# Antibody Fv edits against an actinomycete alpha/beta hydrolase

The target is an alpha/beta hydrolase from Actinomycetes, possibly just one domain of it, and the binder is an antibody Fv.

Target sequence: MSWDVYIMRVPQDVEEVEDIPGGWEPPSLGMVGEVREVLVEQLPGIVFDNDGRGEYDGPGFRIGIPLPGNDSEEVEMVALFVHGGGDAAGAALAVTEALGARAIETGNGGWLTAETAAEAFNAWQTYRDRVVRGDEVTDTTEST

Starting binder: VH: EVQLVESGGGLVQPGGSLRLSCAASGFSIFVFEIHWVRQAPGKGLEWVGWIKLIAGETDYADSVKGRFTISADTSKNTAYLQMNSLRAEDTAVYYCARGYNGLDYWGQGTLVTVSS VL: DIQMTQSPSSLSASVGDRVTITCRASQDIYDSLAWYQQKPGKAPKLLIYSADDLQSGVPSRFSGSGSGTDFTLTISSLQPEDFATYYCQQDIDSPYTFGQGTKVEIK

The target site includes a strand surface (D4, Y6, M8, I104) beside loop residue M77, a helix and loop running from V17 to P26, and a helix bearing Y127, R130, V131 and D135. Numbering is sequential along each chain, not an antibody scheme. All structures and binding effects here, however plausible, are predicted rather than measured.

The starting design, the first lead, meets the strands and the V17–P26 stretch with its heavy chain, while light-chain Y30 reaches target R130 and V131. Each mutant is built on the current lead and compared with it.

## Heavy-chain F27->I/Y100->V

This mutant is computed to be strongly unfavorable. In the current lead, F27 in CDR-H1 grazes target E18 and I20–G22, and Y100 in CDR-H3 rests against E18. With both rings replaced by smaller branched side chains, no reliable pose emerges, and either edit could be responsible.

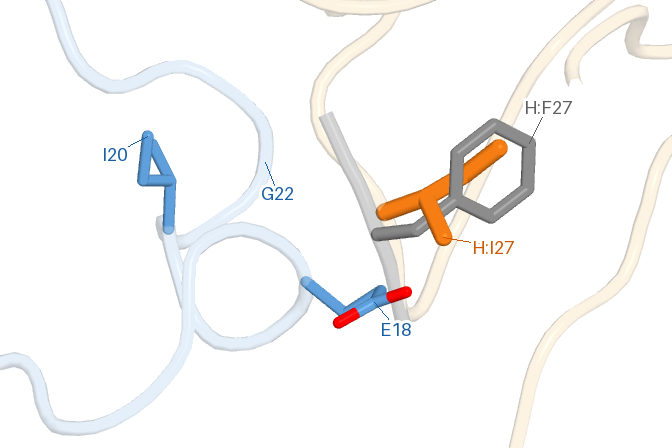
Heavy-chain F27->I near target E18, I20 and G22, with the old side chain gray, the new one orange and target residues blue. Each close-up shows one of several predicted models, with close polar atoms joined by dashes; the discussion ignores those that don't recur across predictions.

## Heavy-chain F30->I

The calculation strongly disfavors this edit. F30 in CDR-H1 lies against target M8 and M77, whereas the isoleucine mutant cannot be placed with confidence. Branching next to the backbone may suit this loop position poorly.

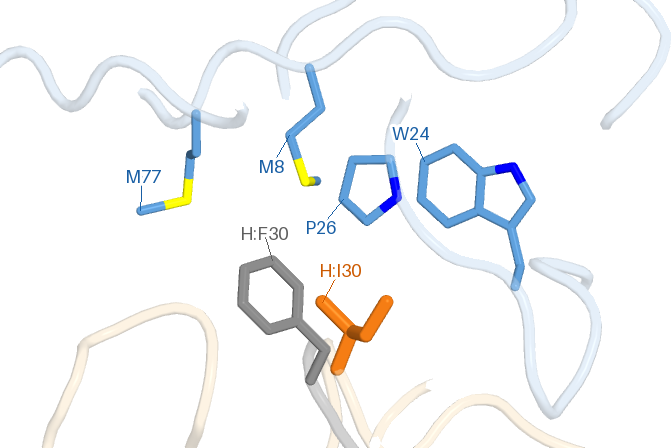
Heavy-chain F30->I with target M8, W24, P26 and M77.

## Heavy-chain F30->L

Leucine is superior by the score, and this mutant becomes the current lead. The side chain trades target M8 and M77 for W24 and P26. Framework heavy-chain S75 gains packing on target E25, as does light-chain Y30 on D135.

The gain comes despite lost hydrogen bonds from heavy-chain S28 to target I20 and from light-chain Y30 to R130, and lost packing of heavy-chain Y100 on E18. Leucine branches farther out than isoleucine, which may let it settle against the two target rings.

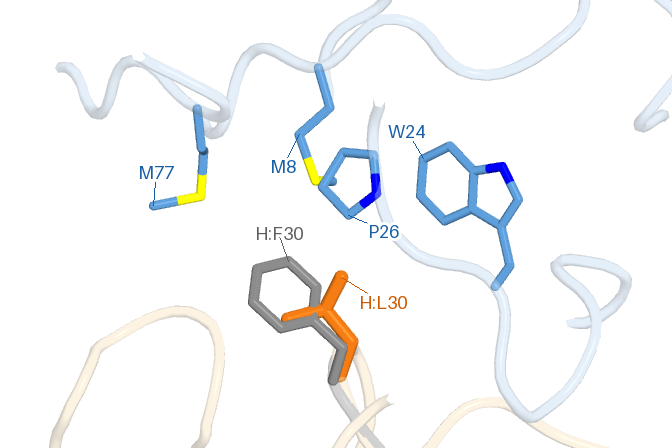
Heavy-chain F30->L among target M8, W24, P26 and M77.

## Heavy-chain F27->R / light-chain Y30->K

This pair is far inferior by the score. Heavy-chain F27 only brushes target I20 and G22, but light-chain Y30 in CDR-L1 lies along V131, G134 and D135, hydrogen-bonding to V131 and D135. The mutant has no dependable pose. Flexible cations may be poor substitutes for these rings, though the two effects cannot be separated.

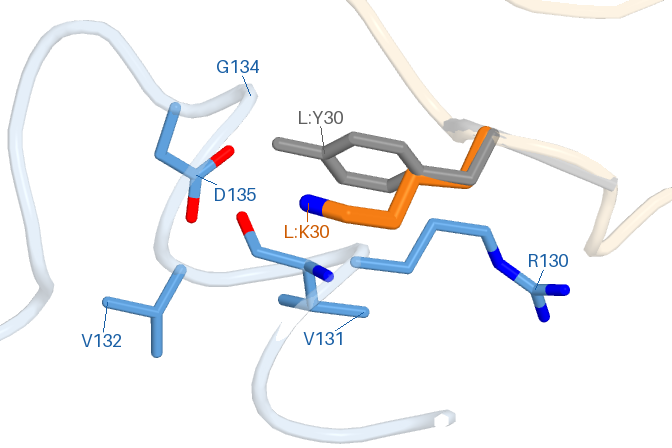
Light-chain Y30->K, laid onto the earlier pose, beside target R130, V131, G134 and D135.

## Heavy-chain S28->K / light-chain I92->V

The calculation disfavors this mutant by a wide margin. Heavy-chain S28 in CDR-H1 sits against target I20, and light-chain I92 in CDR-L3 just reaches Y127. Lysine might crowd the target loop and valine might fall short of the helix, but there is no trustworthy pose to confirm either.

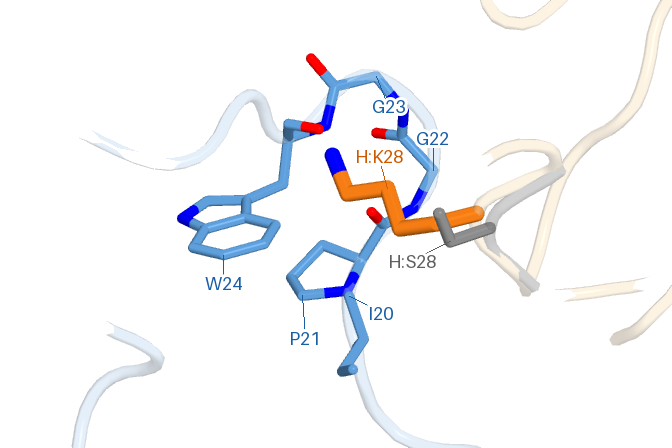
Heavy-chain S28->K, laid onto the earlier pose, along target I20–W24.

## Heavy-chain Y100->K / light-chain I92->L

These edits are computed to be favorable and both enter the current lead. Where heavy-chain Y100 hardly met target E18, lysine packs against it and forms a salt bridge. Light-chain L92 turns a glancing contact with target Y127 into a backbone hydrogen bond.

The pose also shifts. Heavy-chain V31 gains target V17, heavy-chain E57 comes near the like-charged D4, and the packing of heavy-chain L30 on P26 and light-chain Y30 on D135 disappears. Charge pairing at E18 is a plausible benefit, but neither edit is tested alone.

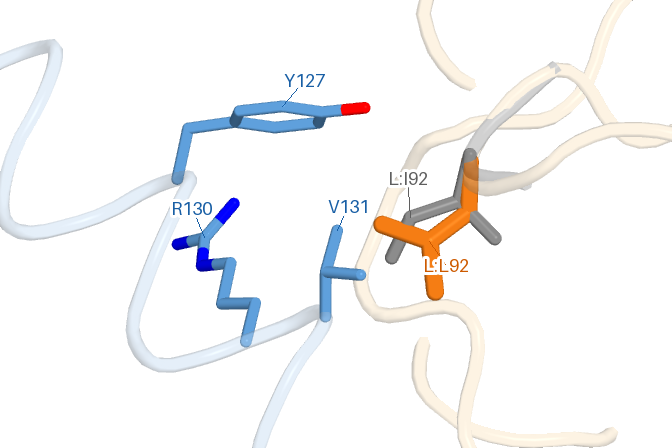
Light-chain I92->L near target Y127, R130 and V131, with the old binder laid onto the new pose.

## Heavy-chain L30->W

Tryptophan is inferior by the score. It extends leucine's contact with target W24 to M8, P26 and M77, while framework heavy-chain T74 loses its packing on E25. Touching more residues does not help here, perhaps because the bulky ring disturbs the neighboring fit.

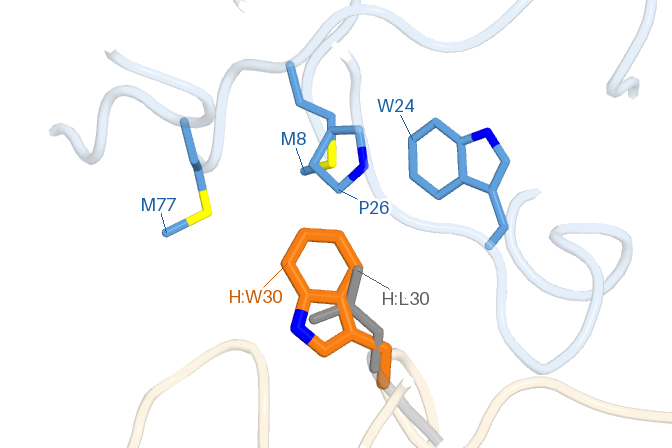
Heavy-chain L30->W with target M8, W24, P26 and M77.

## Heavy-chain F27->Y / light-chain Y30->N

This combination is disfavored by the calculation. Heavy-chain Y27 skims target E18 and P21 as well as I20 and G22, without firm contact. Light-chain N30 packs on target R130 as tyrosine did, but neighboring D31 loses its salt bridge to that arginine, which may contribute to the decline.

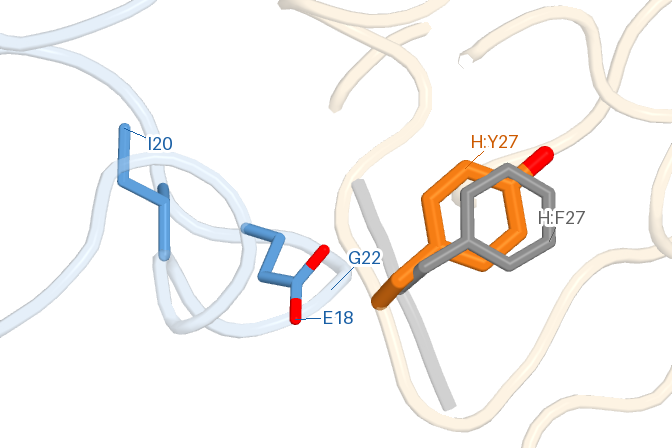
Heavy-chain F27->Y near target E18, I20 and G22.

## Heavy-chain S28->I

This single edit is computed to be highly unfavorable. In the current lead, serine packs on target I20 and the two backbones share a hydrogen bond. Isoleucine leaves no credible pose, suggesting that this close approach needs a small side chain.

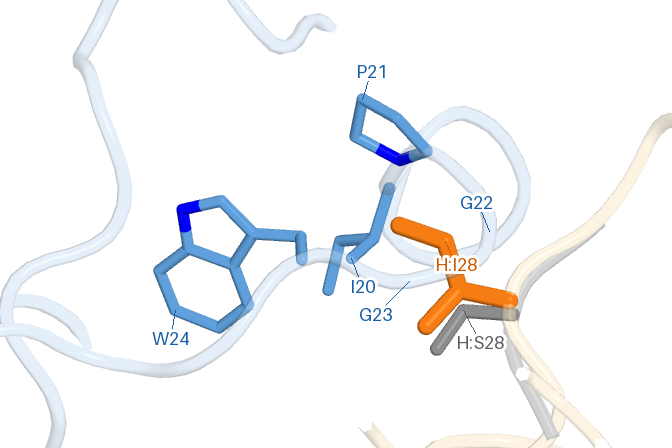
Heavy-chain S28->I, laid onto the earlier pose, beside target I20–W24.

## Heavy-chain L30->R

The calculation disfavors arginine here. It gives up target W24 for packing on P26 and a salt bridge to E25. Heavy-chain T74 switches from packing on E25 to hydrogen-bonding with it, and S75 adds a backbone hydrogen bond. These polar links, probably exposed to water, seem not to repay the lost nonpolar fit.

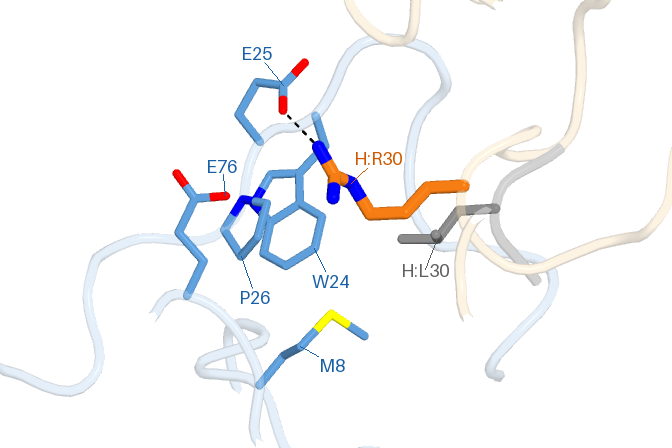
Heavy-chain L30->R with target W24, E25 and P26.

## Heavy-chain F27->Y/S28->R

By the score, this mutant is greatly inferior. F27's light touch on target I20 and G22 and S28's backbone pairing with I20 give way to an uncertain pose. Crowding by arginine would fit the other results at position 28, although tyrosine may contribute.

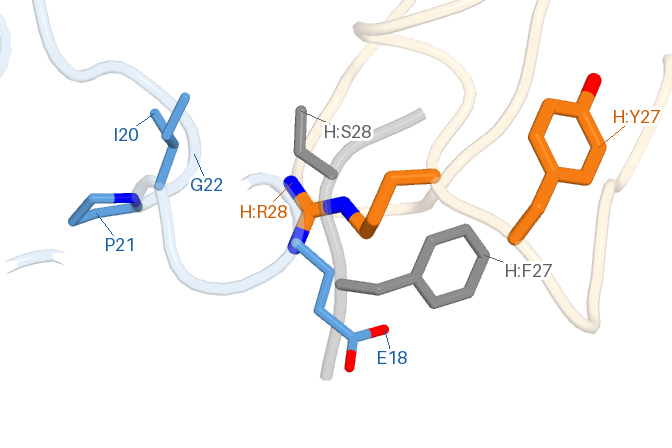
Heavy-chain F27->Y/S28->R near target E18 and I20–G22.

## Light-chain D31->E

The edit is computed to be about neutral and is not kept. Both acids form a salt bridge from CDR-L1 to target R130, so the extra methylene appears to be tolerated without adding anything.

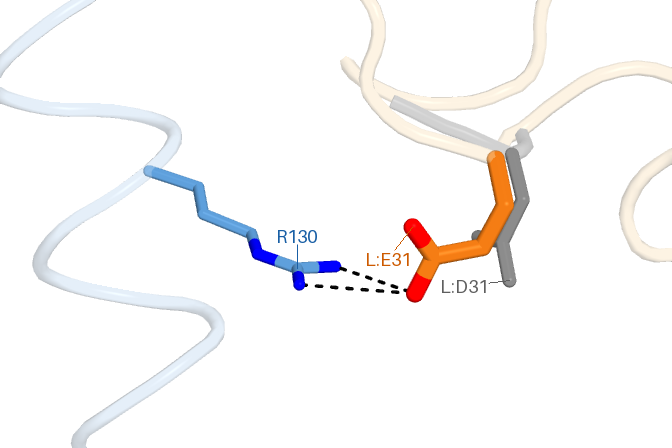
Light-chain D31->E beside target R130.

## Heavy-chain F27->L / light-chain D31->G

Together these edits are computed to be unfavorable. Heavy-chain L27 grazes target I20 and G22 just as phenylalanine did. Light-chain G31 drops the R130 salt bridge, and light-chain L92 loses its hydrogen bond to Y127. New bonds from heavy-chain R98 to target E18 and from light-chain Y30 to the R130 backbone apparently do not compensate.

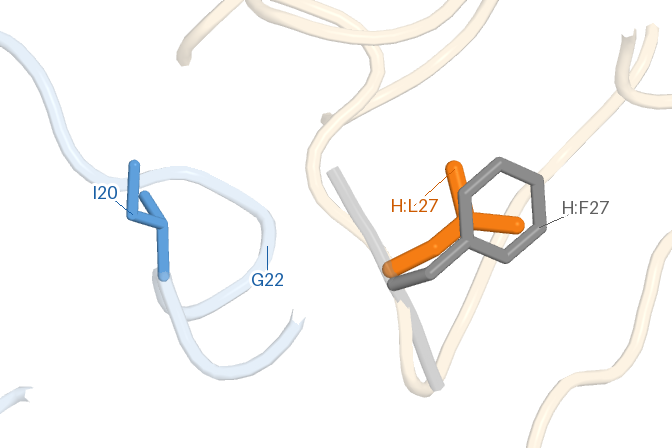
Heavy-chain F27->L near target I20 and G22.

## Heavy-chain S28->F/I54->L

This mutant is heavily disfavored by the calculation. F28 keeps serine's contacts with target I20 and adds W24, while L54 in CDR-H2 stays on Y6. Heavy-chain A55 gains a backbone hydrogen bond to target Y6, and light-chain L92 packs on Y127.

However, heavy-chain L30 loses target W24, T74 loses E25, and E57 moves away from D4. The new ring may displace L30, though the edit at 54 is not ruled out.

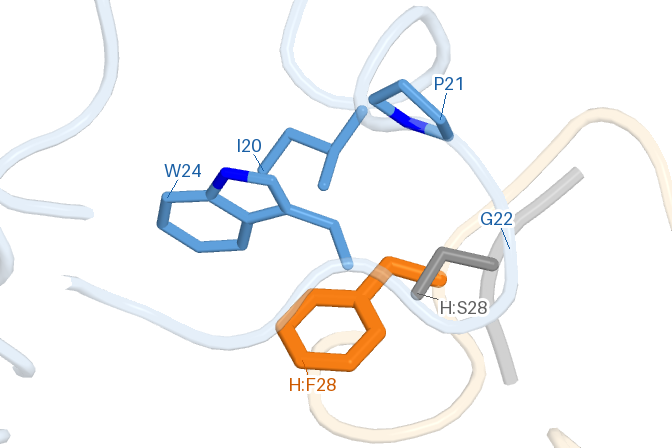
Heavy-chain S28->F with target I20, P21, G22 and W24.

## Heavy-chain G99->N / light-chain S32->Y

The calculation favors this pair, which is carried into the current lead. Heavy-chain position 99 in CDR-H3 has no stable target contact before or after. Light-chain S32 in CDR-L1 has none either, but tyrosine packs on target Y127 and hydrogen-bonds to R130, while light-chain D31 loses its salt bridge.

A ring with a hydroxyl suits this mixed aromatic and charged surface. An indirect contribution from heavy-chain N99 remains possible.

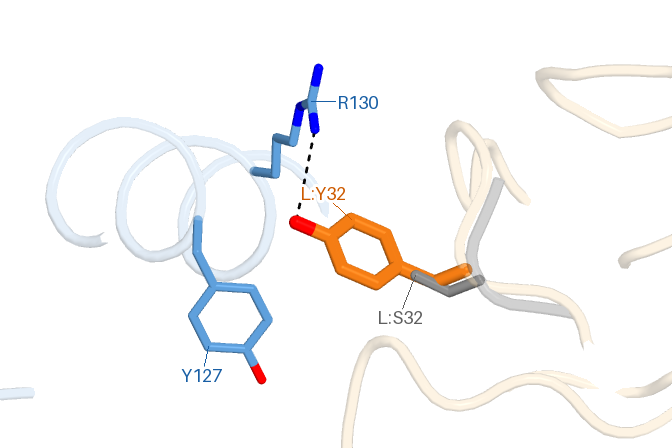
Light-chain S32->Y with target Y127 and R130.

## Heavy-chain F32->D / light-chain Y30->W

The mutant is inferior by the score. Heavy-chain F32 in CDR-H1 lies on target E18, whereas aspartate makes no lasting contact, possibly because the acids repel. Heavy-chain V31 also loses target V17. Light-chain W30 keeps R130 but exchanges tyrosine's hydrogen bond to R133 for packing, and light-chain Q27 gains G134. Either edit could account for the decline.

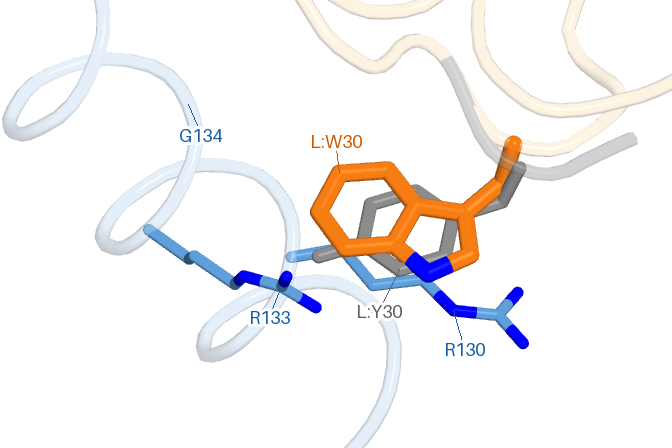
Light-chain Y30->W with target R130, R133 and G134.

## The resulting design

The best design combines heavy-chain F30->L/G99->N/Y100->K with light-chain S32->Y/I92->L. It is far superior to the start by the score, and its interface is predicted with confidence.

Final binder: VH: EVQLVESGGGLVQPGGSLRLSCAASGFSILVFEIHWVRQAPGKGLEWVGWIKLIAGETDYADSVKGRFTISADTSKNTAYLQMNSLRAEDTAVYYCARNKNGLDYWGQGTLVTVSS VL: DIQMTQSPSSLSASVGDRVTITCRASQDIYDYLAWYQQKPGKAPKLLIYSADDLQSGVPSRFSGSGSGTDFTLTISSLQPEDFATYYCQQDLDSPYTFGQGTKVEIK

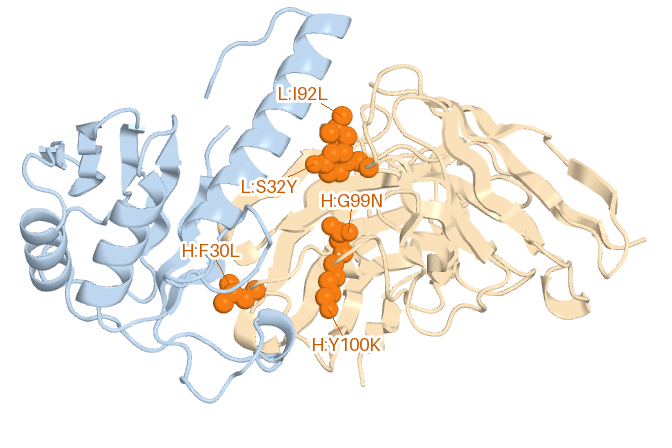
The final complex, with the target pale blue, the binder pale orange and side chains that differ from the start as orange spheres.

## What this target wants

On the heavy chain, the predictions favor a small residue at 28 against target I20 and leucine at 30 against W24. Around target E18 they favor positive charge and packing, supplied by K100, R98 and F32. Heavy-chain V31 and I54 cover the nonpolar surface of target V17, I104, Y6, M8 and M77, while framework T74, S75 and N77 meet the G22–E25 loop.

On the light chain, they favor tyrosines at 30 and 32 and leucine at 92 along target Y127, R130, V131 and R133, though these preferences rest on paired edits. Aspartate and glutamate do about equally well at 31.

The predictions argue against enlarging heavy-chain S28 or placing isoleucine, tryptophan or arginine at heavy-chain 30. Every mutant that replaces heavy-chain F27 also fares worse, always alongside another edit, so keeping it is the cautious choice. Like charges remain between heavy-chain E57 and target D4 and between light-chain D93 and target D135, and the effect of editing either is untested.